Q: What is the target, and where is its site?

A: It is a CENP-V/GFA domain-containing protein from the Aspergillaceae, possibly just one domain of it. The site is a largely hydrophobic surface of strands and loops, with some charged side chains.

Q: The target sequence is: MPTATCACNAVRIEFAEACVCHCLECRKSSGSTHGLNLIVPGVGFLISGNPTAFSYKANSGCRVNRYFCSKCGINLYSDAEGVPVKFVKSGAVDDLVLDECNPNIEFFVRRRPAWQGSITGAEQKDDM

The starting minibinder is: GKSPEQERIYYALSLEFYRAFIRMLKRGASPEEMRAFRRIMAAFVRAYNENGSDATLYAIFREMLRLQ

Modelled complex:
Amino acid sequence: MPTATCACNAVRIEFAEACVCHCLECRKSSGSTHGLNLIVPGVGFLISGNPTAFSYKANSGCRVNRYFCSKCGINLYSDAEGVPVKFVKSGAVDDLVLDECNPNIEFFVRRRPAWQGSITGAEQKDDM
Amino acid sequence: GKSPEQERIYYALSLEFYRAFIRMLKRGASPEEMRAFRRIMAAFVRAYNENGSDATLYAIFREMLRLQ
Repeated sequence: MPTATCACNAVRIEFAEACVCHCLECRKSSGSTHGLNLIVPGVGFLISGNPTAFSYKANSGCRVNRYFCSKCGINLYSDAEGVPVKFVKSGAVDDLVLDECNPNIEFFVRRRPAWQGSITGAEQKDDM
Repeated sequence: GKSPEQERIYYALSLEFYRAFIRMLKRGASPEEMRAFRRIMAAFVRAYNENGSDATLYAIFREMLRLQ
């Protein structure tokens, strides 16, 4: 089972699916044109340390929580009410785990910059 | 508290909820389908946290399967 730790070793995770999301929240929270997220099971997700949460209401009406390390500022993961996954930011994941992740889906592709190509082989979705 | 057996059932069924969520994302489930899934998942988690019976957990899981 692939696992990952954050840059400051505050979080350990297990993951199963990688995706790219071009929504504005992922763009802004990643500081990039998109977020590369690992979609992992919520059950069995283990946190060591005390990440800080920023909560907001998504357009769907769900409460979404974005978690970051208050000491180093790294964005770690997000979760949402009633959703059985964590969306782990790839920037918080070790190289060995990243080598095993091949994104196979892109969300909100209407927002992808015109100069940026799609990921070969990945499904292309207008929303999530 | 929960018995070890009930914890194993919850974990196993939770992984099936995860797999179902991934299937729904990949097939492009409608917003209505996703709202139904989230409602069912919330009921599943609530039933477990409130010490619902194994039969209750399986019943909610079967409701989720109908969305598939």

How do they meet?

A: The binder's first helix lays Leu15, Tyr18, Phe21 and Leu25 across the site, while its second contributes Phe37, Arg38 and Met41. All structures and outcomes here are computed, with no laboratory measurement behind them.

Q: What does the mutation A42T do in the first trial?

A: The modelled interaction gets stronger. Ala42, on the binder's second helix, has no steady contact, whereas threonine just reaches the target's Glu81 and Gly82. That light touch may explain the gain, and this becomes the best design so far.

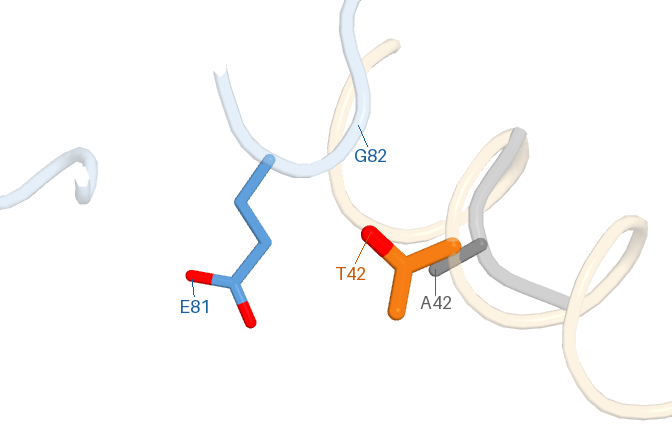
A42T near target Glu81 and Gly82, with the old side chain gray, the new one orange and target residues blue. The close-ups each come from a single predicted structure, whose polar contacts are dashed; the text goes by what most predictions agree on, which may be fewer bonds.

Q: What about adding R19K and T42Y?

A: The result is a poorer predicted binder. Position 19, on the first helix, has no steady contact either way. Tyr42 rests against target Glu81, while binder Leu15 trades target Val43 for Phe15. The bulky ring may shift the fit, but neither mutation is isolated, and both are dropped.

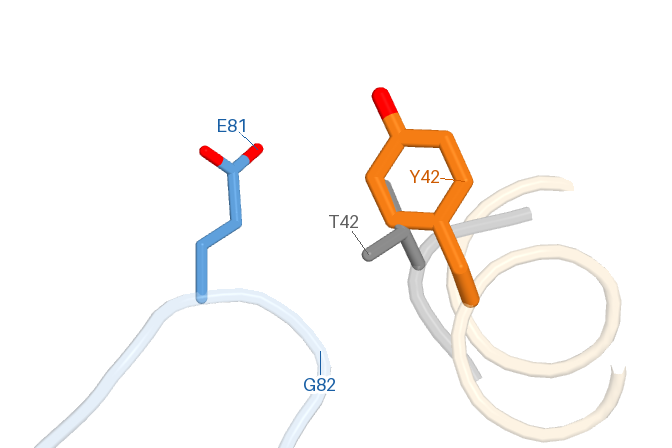
T42Y beside target Glu81 and Gly82.

Q: And Y18N with G28Q?

A: The modelled interaction gets much weaker, and the binder can no longer be placed reliably. Its Tyr18 had covered target Val40, Pro41 and Val85, while Gly28, in a loop, only grazed target Lys125. Small, polar asparagine seems ill suited to that hydrophobic patch, though the loop change could also matter.

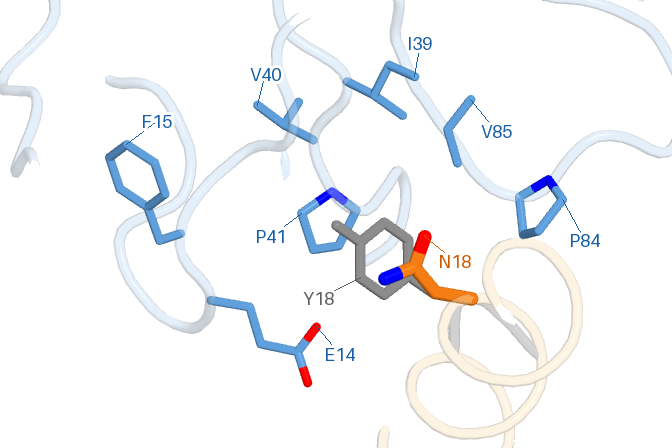
Y18N laid onto the earlier pose, near target Ile39, Val40, Pro41 and Val85.

Q: How do L15A and R38A fare together?

A: They make a far poorer predicted binder. Leu15 lies against target Pro41 and Val43, but alanine only brushes Val43. Arg38 spans target Cys62, Gly82 and Val83, while alanine keeps only Gly82. Both helices lose contact, so either truncation could be responsible.

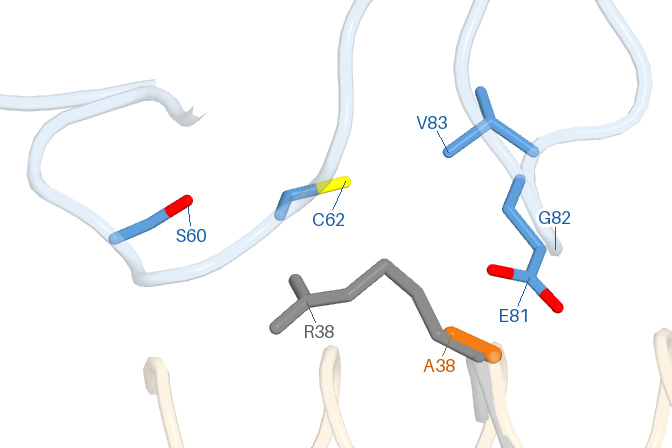
R38A near target Cys62, Gly82 and Val83.

Q: What happens with Y18L and K26R?

A: The modelled interaction weakens sharply, leaving the pose uncertain. Before these mutations, Tyr18 covers its hydrophobic patch and binder Lys26 forms a salt bridge with target Glu17. Arginine keeps the positive charge, so losing the ring is the likelier cause, though this trial cannot separate them.

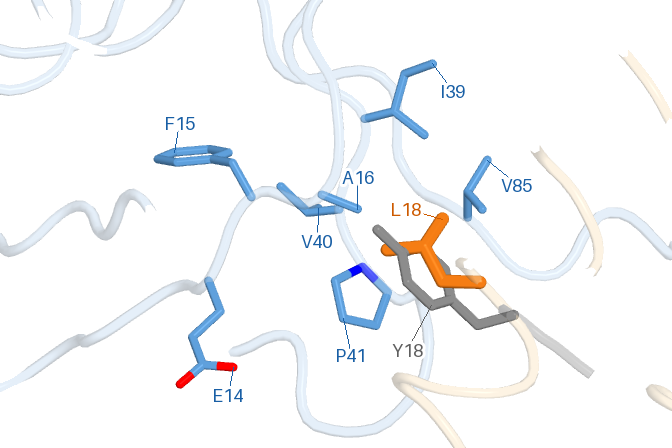
Y18L near target Ile39, Val40, Pro41 and Val85.

Q: And L15H with R38K?

A: This is a poorer predicted binder. His15 still meets target Pro41 and Val43, Lys38 still meets Cys62, Gly82 and Val83, and binder Leu25 even gains target Ile105. The contacts do not explain the decline, although histidine is more polar than leucine and may suit its partners less.

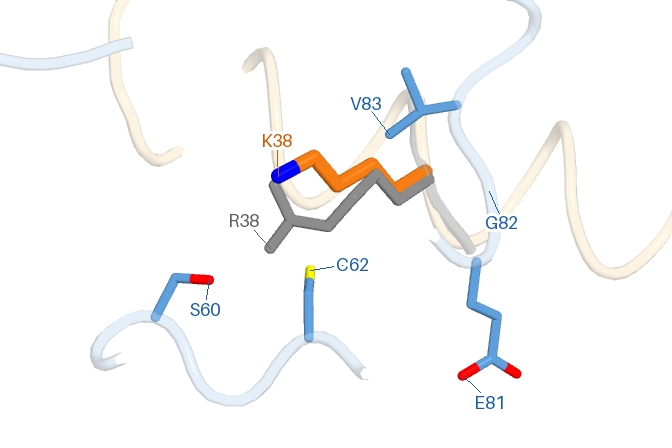
R38K beside target Cys62, Gly82 and Val83.

Q: What does Y18R do?

A: It weakens the modelled interaction. Arginine keeps target Pro41 and Val85 but loses Val40. Its long chain and flat tip may partly stand in for the ring, at the cost of placing a charge on a hydrophobic surface.

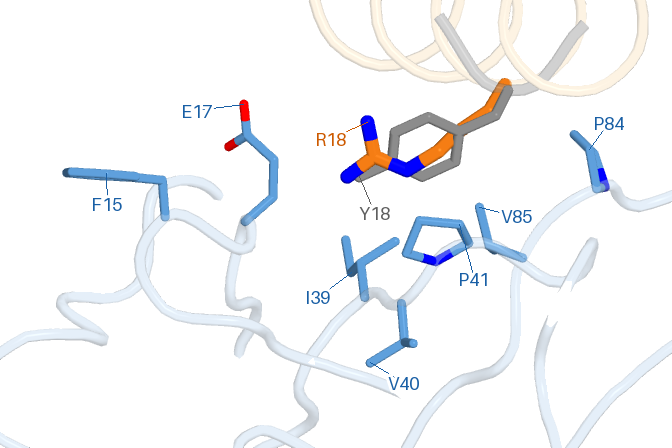
Y18R near target Val40, Pro41 and Val85.

Q: What about Y18L alone?

A: That gives a much poorer predicted binder, with no dependable placement. Being hydrophobic is evidently not enough here: leucine is shorter than tyrosine and has neither its flat face nor its hydroxyl. This mutation alone could account for the loss seen alongside K26R.

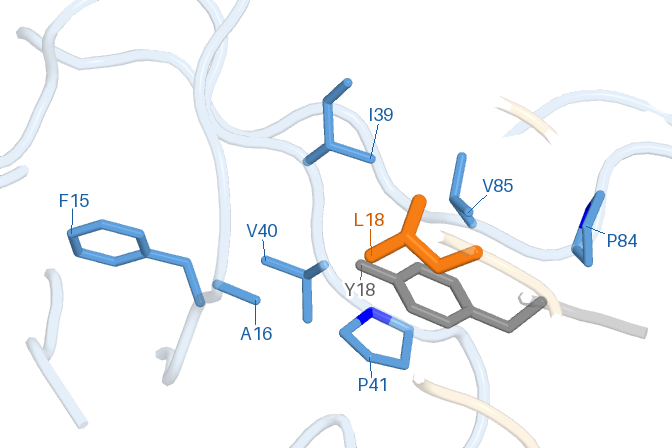
Y18L beside target Val40, Pro41 and Val85.

Q: How do L25H and M41Q turn out?

A: The modelled interaction becomes far weaker, and the docking is uncertain. Binder Leu25 had leaned on target Phe107, and binder Met41 on Gly82 and Pro84. Both mutations put polar groups at nonpolar contacts, a plausible cost that cannot be divided between them.

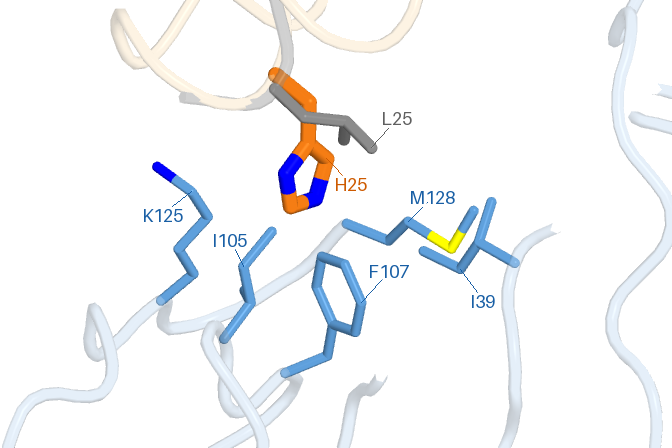
L25H laid onto the earlier pose, near target Ile105, Phe107 and Met128.

Q: And Y11I with Y18L?

A: The pair yields a far poorer predicted binder that cannot be positioned with confidence. Tyr11, early in the first helix, had touched target Val43. Since Y18L does comparable harm alone, this says little about Y11I except that it offers no rescue.

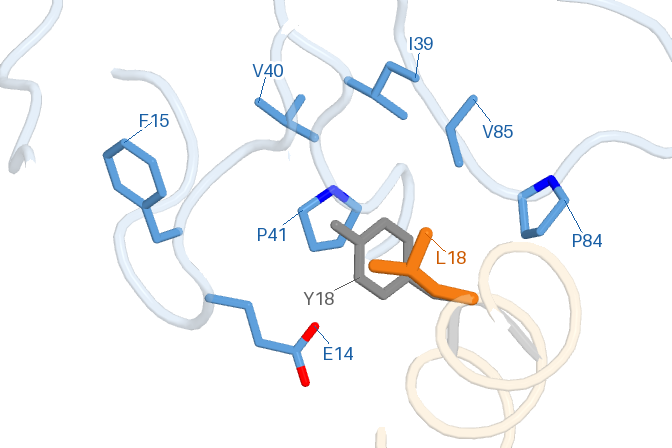
Y18L laid onto the earlier pose, near target Val40, Pro41 and Val85.

Q: What does F21V do?

A: The modelled interaction gets much weaker. The binder's Phe21 rests on target Val83, Pro84 and Val85, whereas valine holds no steady contact. Binder Met41 also loses target Gly82. Valine is probably too short to reach this surface, and it is less favorable in a helix.

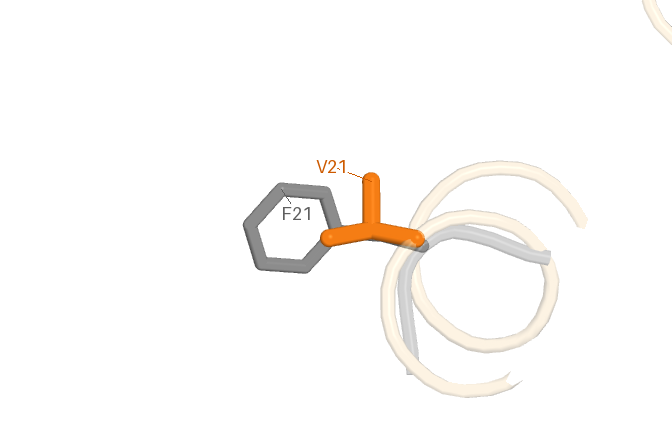
F21V, with the earlier binder laid onto the new pose and no target residue drawn.

Q: What about R19L?

A: It produces a much poorer predicted binder, with its placement in doubt. Arg19 has no steady target contact, so the contacts do not explain this. The best design so far still carries only A42T.

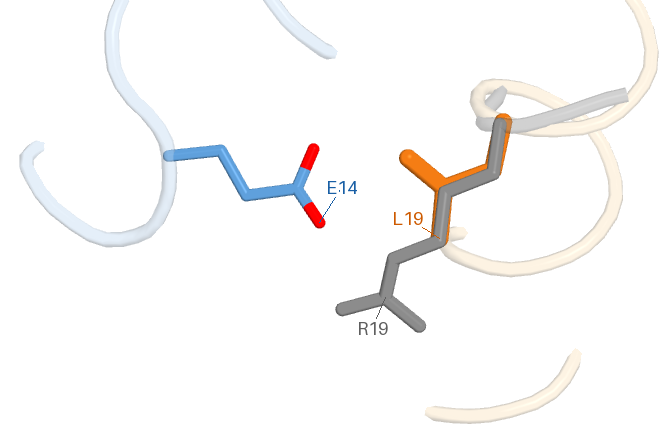
R19L laid onto the earlier pose, near target Glu14.

Q: And I22L with M41F?

A: The modelled interaction gets much stronger. Leu22, on the first helix, keeps isoleucine's contacts with target Glu17 and Ile39. Phe41 keeps target Gly82 and Pro84 and adds Val83. The ring may cover that loop more fully, and leucine favors helices, but neither mutation can take the credit alone. Both join A42T in the best design so far.

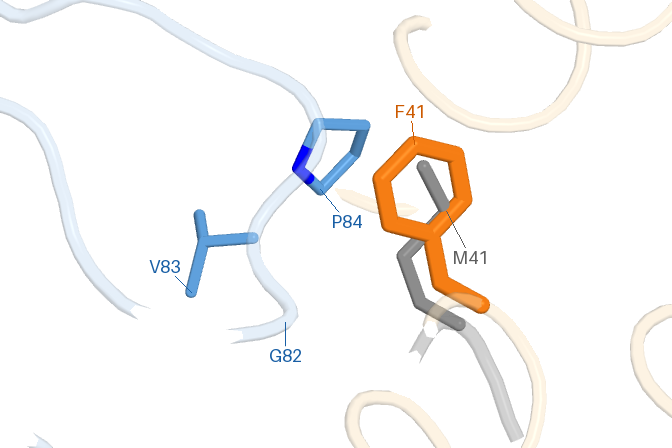
M41F against target Gly82, Val83 and Pro84.

Q: What does R38E do to that design?

A: It makes it a poorer predicted binder. Glutamate keeps target Gly82 but loses Cys62 and Val83, and binder Leu22 loses target Glu17. Shorter reach may matter, as with alanine, and a negative charge near target Glu81 could add to the cost.

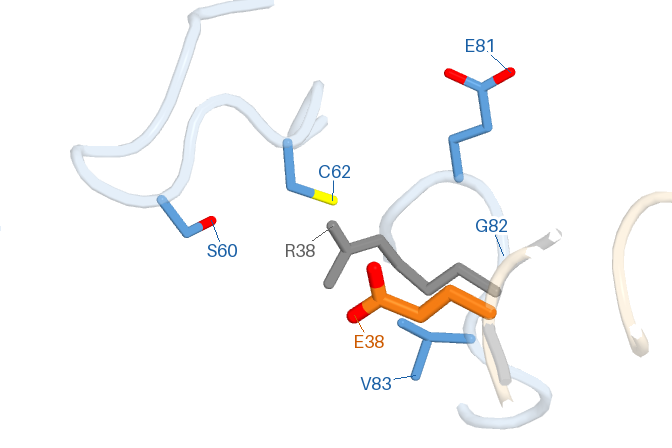
R38E near target Cys62, Glu81, Gly82 and Val83.

Q: And K26R alone?

A: The modelled interaction is essentially unchanged. Arginine keeps the salt bridge to target Glu17 and the backbone hydrogen bond with Lys125, adding a salt bridge to Glu123 and a hydrogen bond to Asn104. Water may compete for these polar partners, limiting any benefit. Lys26 stays.

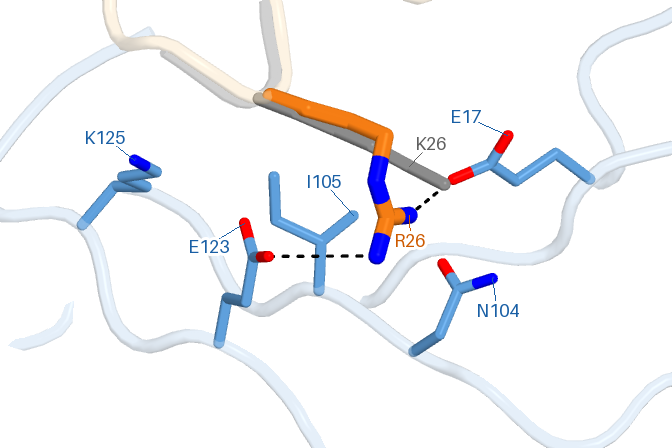
K26R among target Glu17, Asn104, Glu123 and Lys125.

Q: How do Y10M and F17Q fare?

A: The modelled interaction weakens greatly. On the first helix, Tyr10 touches target Val43, which methionine does not steadily do. Phe17 rests on target Pro84, which glutamine only skims, and binder Phe21 loses target Phe87. Losing either ring could be the cause, and neither mutation is kept.

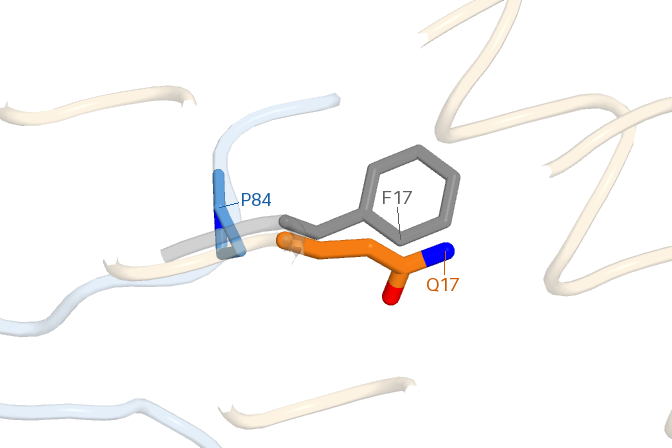
F17Q beside target Pro84.

Q: Which design is best overall?

A: The one with I22L, M41F and A42T, a far better predicted binder than the start, with a confidently modelled interface.

Its sequence is: GKSPEQERIYYALSLEFYRAFLRMLKRGASPEEMRAFRRIFTAFVRAYNENGSDATLYAIFREMLRLQ

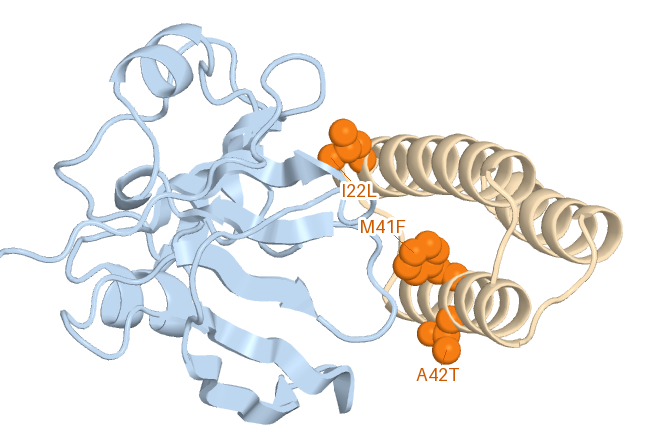
The final complex, with the target pale blue, the binder pale orange and side chains that differ from the start as orange spheres.

Q: What does this target want from a binder?

A: The predictions favor large aromatic side chains at the center. Binder Tyr18 covers target Val40, Pro41 and Val85 and, in the final model, hydrogen bonds to the backbone of Phe15 and Ile39. Binder Phe21 covers target Val83, Pro84, Val85 and Phe87. Both are best left alone.

On evidence from paired mutations, the predictions also favor rings at binder positions 10, 17 and 41, and leucines at 15, 22 and 25. Arginine is preferred at 38 and threonine at 42, while lysine or arginine serves at 26, facing target Glu17.

They disfavor shrinking the hydrophobic contacts or making them polar, glutamate at 38, and leucine at 19, even though that position has no steady contact with the target.